# Antibody substitutions against a CdiI immunity protein

The target is a CdiI immunity protein domain-containing protein from Gammaproteobacteria, possibly just one domain of it.

Target sequence: MVKIKEPLHTVLVKYCDVECYDPQFIRESIISGRGFPYDAELVKNQLREVIDNQSMSPDEYEQLTKEDFDSQEDLFAWLEELLAEFP

Starting antibody Fv: VH: QITLKESGPTLVKPTQTLTLTCTVSGFSVATSNVHWIRQPPGKALEWLGVIYHRGKKRYNAAFMSRLTITKDNSKNQVVLTMNNMDPVDTATYYCARFSAQIGMFAYWGQGTLVTVSS VL: DIQMTQSPSSLSASVGDRVTITCKASQDIDDKLAWYQQKPGKAPKLLIYDADTLHTGVPDRFSGSGYGTDFTFTISSLQPEDIATYFCQQSESGSYTFGQGTKLEIK

The target's site comprises two acidic loop stretches, Val18 to Asp22 and Glu67 to Phe69, with helical Pro23, Phe25 and Trp78. Numbering is sequential along each chain. All structures and binding outcomes here come from computation rather than measurement. Each round is compared with the baseline, the best design so far.

## Round 1: heavy-chain N33Y

Does N33Y damage binding?

Result: It does; predicted binding suffers. Heavy-chain Asn33 hydrogen-bonds to the backbone of target Val18. Tyrosine may be too bulky for that approach, though the variant cannot be placed reliably.

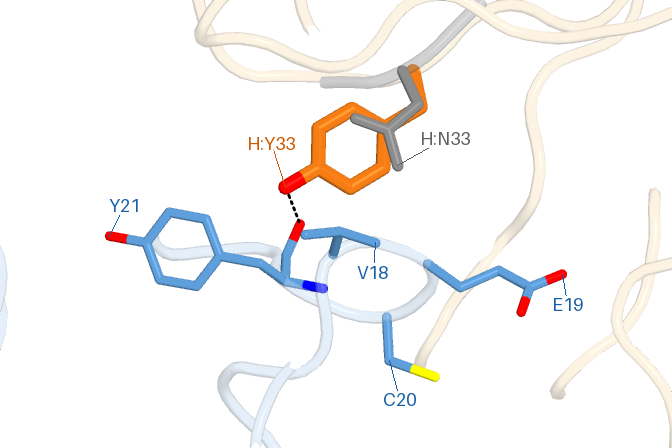
Heavy-chain N33Y near target Val18 and Glu19, with the old side chain gray, the new orange and target residues blue. Here and below, any dashes link polar atoms that lie close in one sampled model; the text follows the consensus of the predictions, so the two can differ.

## Round 2: heavy-chain T31F/Y52V

T31F/Y52V: good idea or bad?

Result: Bad; predicted binding drops. Heavy-chain Thr31 rests against target Pro23, while heavy-chain Tyr52 touches target Val18 and hydrogen-bonds to Glu19. Valine cannot supply that bond, but the variant's placement is uncertain and either substitution could be responsible.

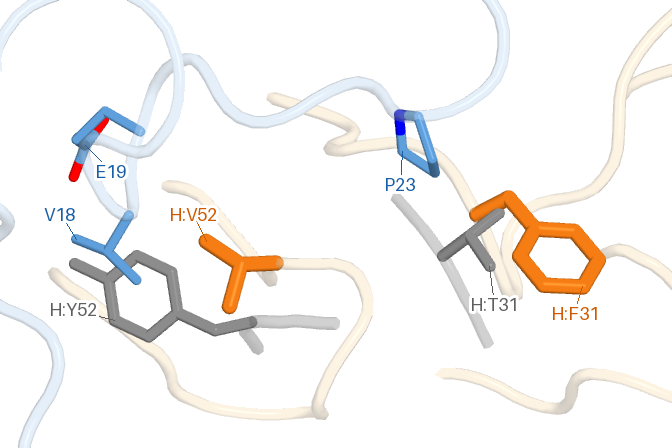
Heavy-chain T31F/Y52V with target Val18, Glu19 and Pro23.

## Round 3: heavy-chain R54M/K56H

Does R54M/K56H bind less or more avidly than the baseline?

Result: Far less avidly, by prediction. Heavy-chain Arg54 and Lys56 form salt bridges with target Glu67 and Asp68, respectively. No dependable complex emerges, plausibly because methionine and mostly neutral histidine cannot complement those acids.

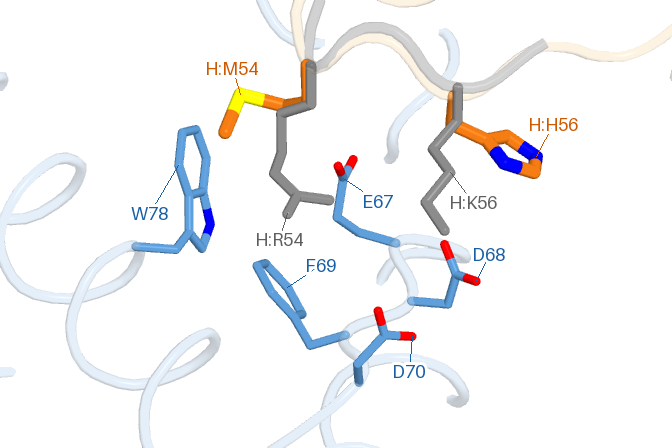
Heavy-chain R54M/K56H overlaid on the earlier pose, near target Glu67 and Asp68.

## Round 4: heavy-chain Q101E

What is the effect of Q101E?

Result: Positive, and the predicted gain is large. Both side chains lie against target Phe25, while heavy-chain Ala100 trades target Cys20 for Asp22 and Phe25. The loop may sit better, though the contacts do not explain why an acid helps. Q101E enters the baseline.

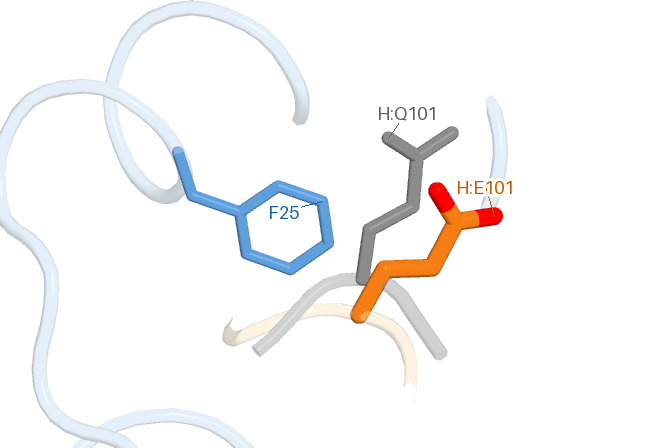
Heavy-chain Q101E beside target Phe25.

## Round 5: heavy-chain H35R/Y52N

Would H35R/Y52N make a stronger or weaker binder?

Result: Much weaker, as modelled. Heavy-chain His35 only grazes target Glu19, which heavy-chain Tyr52 hydrogen-bonds. Arginine might crowd this spot and asparagine might fall short, but there is no trustworthy structure to check.

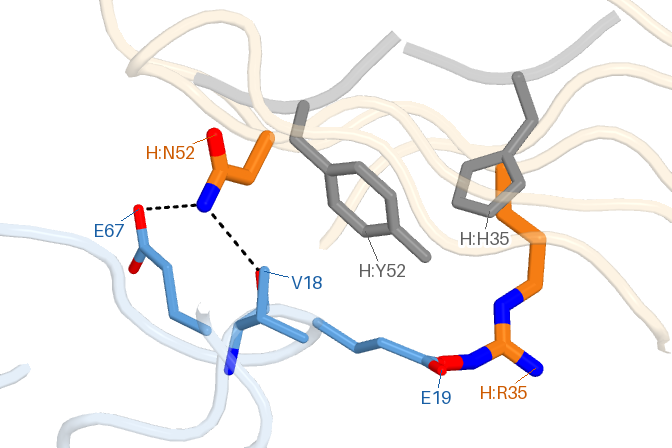
Heavy-chain H35R/Y52N with target Val18, Glu19 and Glu67.

## Round 6: heavy-chain R97Y/A100I

Which way does binding move with R97Y/A100I?

Result: Steeply downward, in the prediction. Tyrosine cannot keep heavy-chain Arg97's salt bridge to target Asp22, and isoleucine may overfill alanine's space against target Asp22 and Phe25. The variant's own contacts remain uncertain.

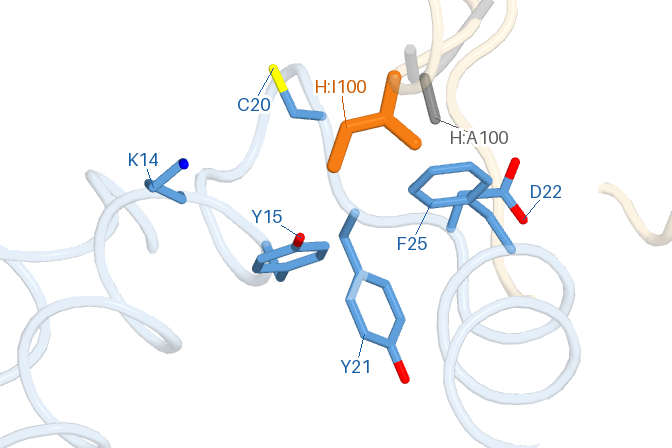
Heavy-chain A100I near target Cys20, Asp22 and Phe25.

## Round 7: heavy-chain M104E/light-chain G94S

Does M104E/G94S harm binding?

Result: It doesn't; predicted binding improves. Light-chain Ser94 meets target Glu19, where glycine has no lasting contact. Heavy-chain position 104 makes no steady target contact before or after. Serine offers the visible explanation, but neither substitution is tested alone. Both are carried forward.

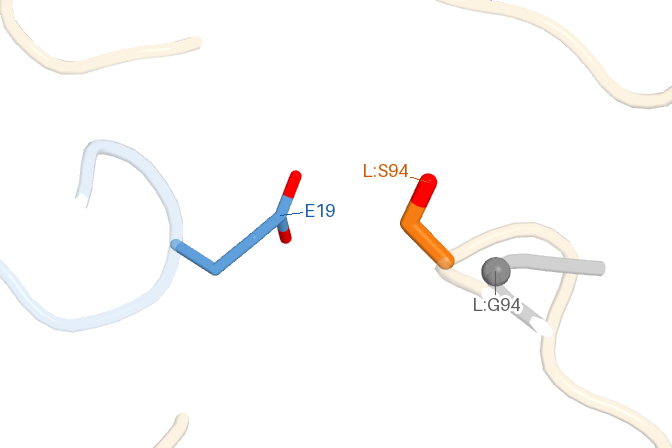
Light-chain G94S beside target Glu19.

## Round 8: heavy-chain R54S

Is R54S a good idea for binding?

Result: A bad one; predicted affinity falls sharply. Heavy-chain Arg54 pairs with target Glu67 and lies against Phe69 and Trp78, whereas serine merely brushes Glu67. Arginine probably suits this patch by combining charge with a long packing surface.

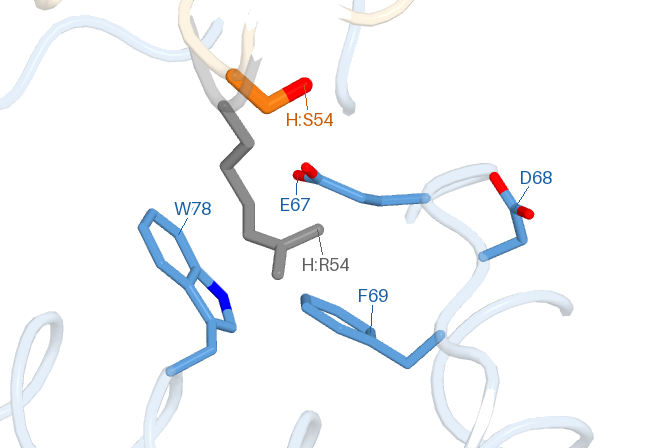
Heavy-chain R54S with target Glu67, Phe69 and Trp78.

## Round 9: heavy-chain R58K/light-chain Y96R

Would you expect R58K/Y96R to bind less or more avidly?

Result: Much less avidly, as computed. Target Glu19 loses its salt bridge from heavy-chain Arg58 and its hydrogen bond from light-chain Tyr96. The lysine holds no contact and the new arginine scarcely reaches Glu19, suggesting that positive charge needs precise placement. A new backbone hydrogen bond from heavy-chain Ala100 to target Asp22 does not compensate.

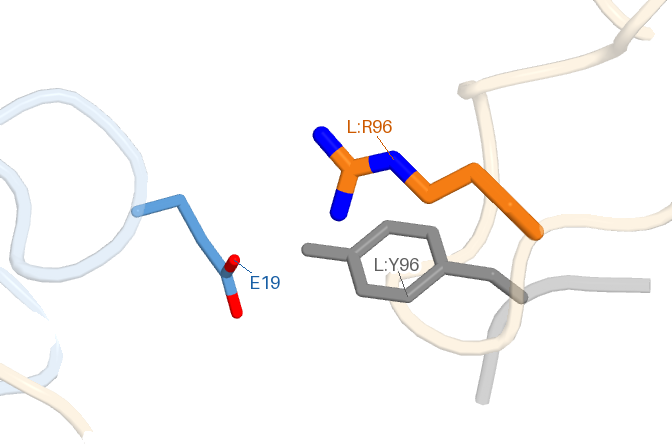
Light-chain Y96R beside target Glu19.

## Round 10: heavy-chain T31F/K56S

What, briefly, is the effect of T31F/K56S?

Result: Strongly negative, by prediction. Phenylalanine keeps threonine's contact with target Pro23, but serine gives up lysine's salt bridge to target Asp68. That loss is the likelier cause, though it is not isolated.

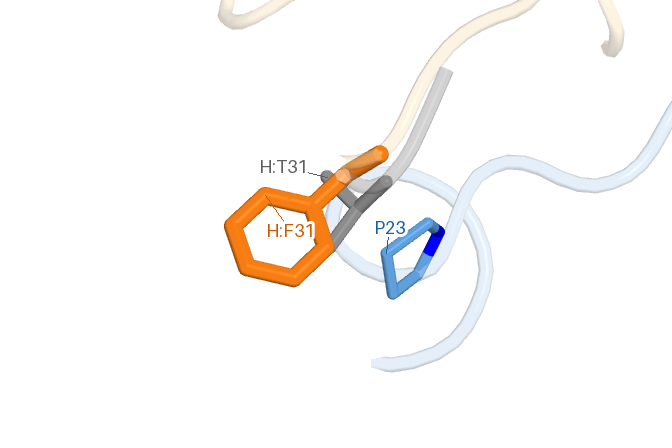
Heavy-chain T31F beside target Pro23.

## Round 11: heavy-chain E101D

Would you call the E101D variant stronger or weaker?

Result: Far weaker, in the model. Aspartate keeps both the charge and the contact with target Phe25, so the contacts leave this unexplained. Glutamate's extra methylene may position the carboxylate better.

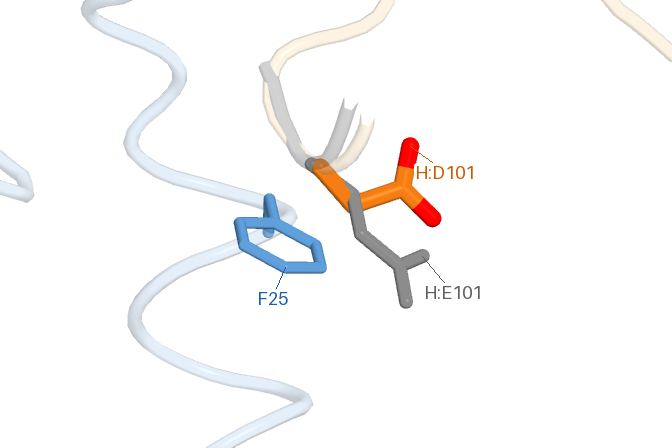
Heavy-chain E101D beside target Phe25.

## Round 12: heavy-chain R54L/E101Y

In which direction does R54L/E101Y shift binding?

Result: Downward; predicted binding deteriorates greatly. Leucine preserves packing against target Glu67, Phe69 and Trp78 but lacks the salt bridge, and tyrosine still meets target Phe25. Heavy-chain His53 also loses its hydrogen bond to target Glu67, and heavy-chain Ala100 slips from target Phe25 to Cys20. Packing alone appears insufficient.

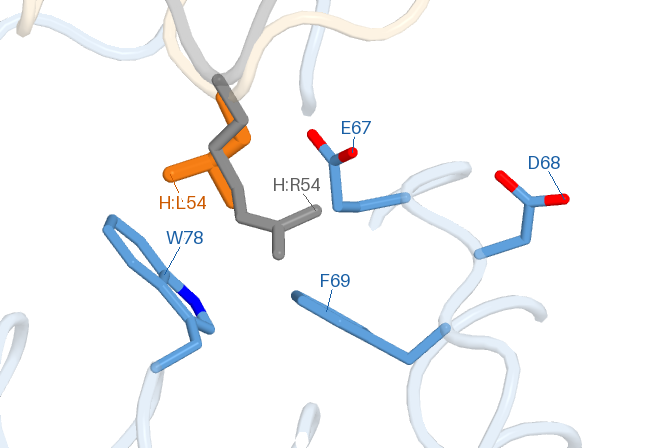
Heavy-chain R54L with target Glu67, Phe69 and Trp78.

## Round 13: heavy-chain Y52P/E101L

Is binding damaged by Y52P/E101L?

Result: It is; predicted binding suffers badly. The substitutions remove the tyrosine engaging target Val18 and Glu19 and the glutamate beside target Phe25. Proline could also distort its loop, but no reliable arrangement emerges.

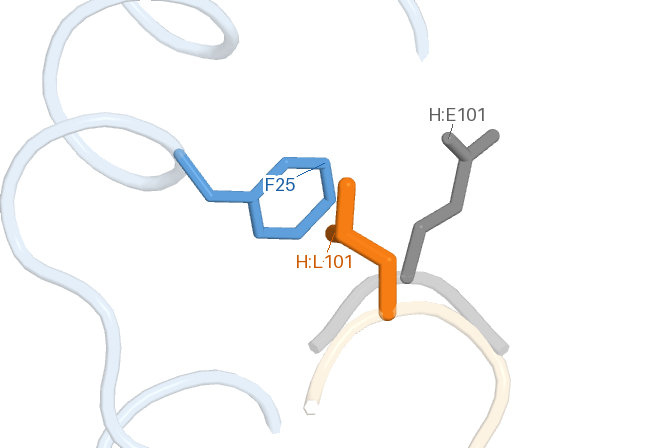
Heavy-chain E101L overlaid on the earlier pose, beside target Phe25.

## Round 14: heavy-chain N33T

How about N33T: good idea or bad?

Result: Bad; modelled binding drops steeply. Heavy-chain Asn33 now hydrogen-bonds to the backbone of both target Val18 and Glu19, and threonine keeps only the Val18 bond. Although heavy-chain His35 gains a hydrogen bond to Glu19, asparagine's amide seems better matched to this backbone.

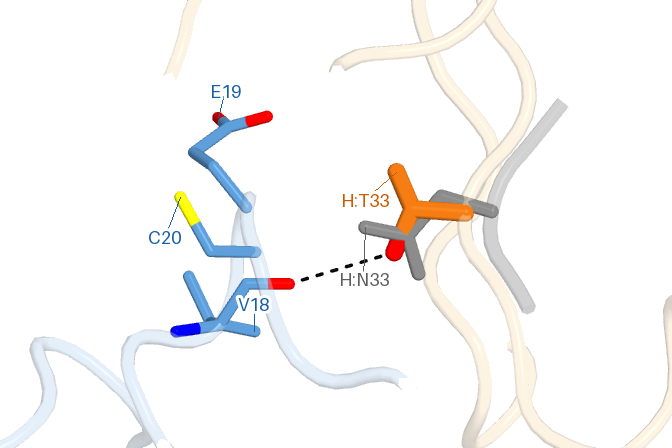
Heavy-chain N33T with target Val18, Glu19 and Cys20.

## Round 15: heavy-chain R54I/K56Y

Can you tell whether R54I/K56Y binds less or more avidly?

Result: Far less avidly, the prediction says. Neither replacement can form the salt bridges to target Glu67 and Asp68, and the variant finds no convincing placement. As in round 3, lost charge is a plausible cause.

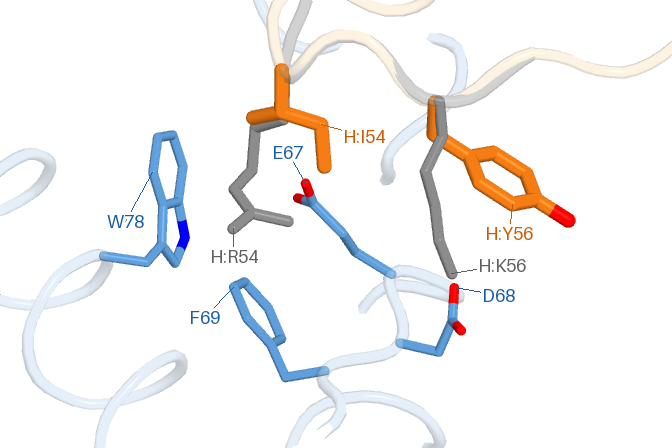
Heavy-chain R54I/K56Y overlaid on the earlier pose, near target Glu67 and Asp68.

## Round 16: heavy-chain Y52L/light-chain S94I

What verdict describes the effect of Y52L/S94I?

Result: Negative, by a wide predicted margin. Leucine keeps target Val18 but loses Glu19, while light-chain position 94 switches from target Glu19 to Lys66. Heavy-chain Arg58's bridge to Glu19 also disappears. New bonds, including heavy-chain His35 to Glu19 and heavy-chain Lys56 to target Asp70, apparently cannot offset the disruption.

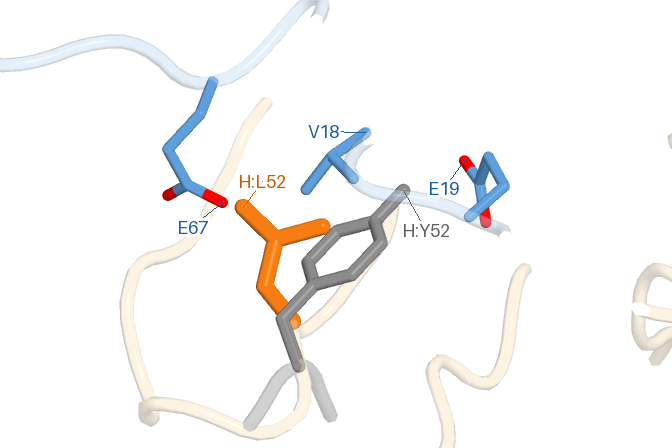
Heavy-chain Y52L with target Val18, Glu19 and Glu67.

## Round 17: heavy-chain H53Y/F98I

Does H53Y/F98I give a stronger or weaker binder?

Result: Stronger, as predicted. Heavy-chain Tyr53 retains histidine's contacts with target Tyr21 and Trp78 and its hydrogen bond to Glu67, and adds packing against Val18 and Glu67. Heavy-chain Arg54 stops packing against Glu67 but keeps its salt bridge. Where heavy-chain Phe98 rests on target Cys20, isoleucine only skims Glu19 and Cys20. The larger ring at position 53 may drive the gain, though the pair is not separated. Both are kept.

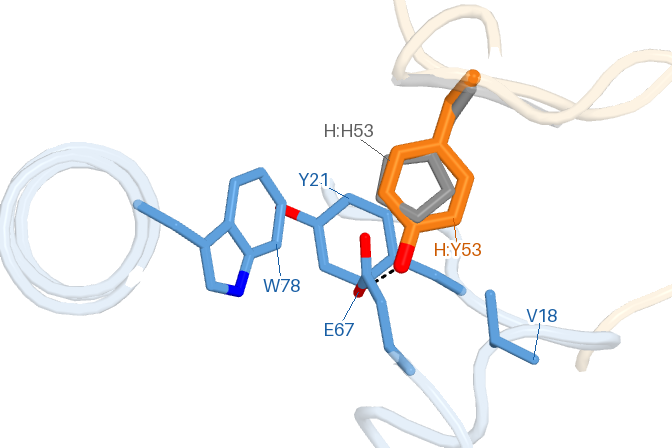
Heavy-chain H53Y with target Val18, Tyr21, Glu67 and Trp78.

## The resulting design

The best design carries heavy-chain H53Y/F98I/Q101E/M104E and light-chain G94S. It is predicted to bind far better than the start, with a confidently modelled interface.

Final sequence: VH: QITLKESGPTLVKPTQTLTLTCTVSGFSVATSNVHWIRQPPGKALEWLGVIYYRGKKRYNAAFMSRLTITKDNSKNQVVLTMNNMDPVDTATYYCARISAEIGEFAYWGQGTLVTVSS VL: DIQMTQSPSSLSASVGDRVTITCKASQDIDDKLAWYQQKPGKAPKLLIYDADTLHTGVPDRFSGSGYGTDFTFTISSLQPEDIATYFCQQSESSSYTFGQGTKLEIK

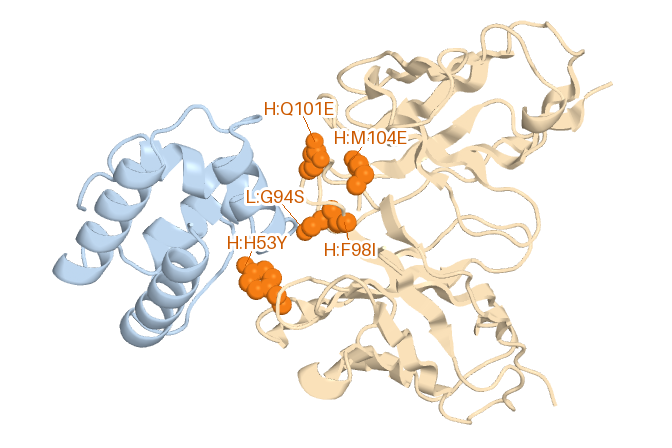
The final complex, with the target pale blue, the binder pale orange and side chains that differ from the start as orange spheres.

## What this target wants

The predictions favor well-placed positive charges: heavy-chain Arg54, Lys56, Arg58 and Arg97 face target Glu67, Asp68, Glu19 and Asp22, respectively. The evidence is clearest for Arg54, the only one of these changed alone.

Around target Val18 and Glu19, they favor hydrogen bonds from heavy-chain Asn33 and Tyr52 and light-chain Tyr96, with small light-chain Ser94 alongside. Target Tyr21 and Trp78 accommodate an aromatic ring at heavy-chain position 53. Beside target Phe25, the preferred design has a small heavy-chain Ala100 followed specifically by glutamate.

The modelled losses argue against neutralizing the salt bridges, replacing heavy-chain Tyr52, or assuming that conservative swaps such as heavy-chain N33T and E101D are harmless.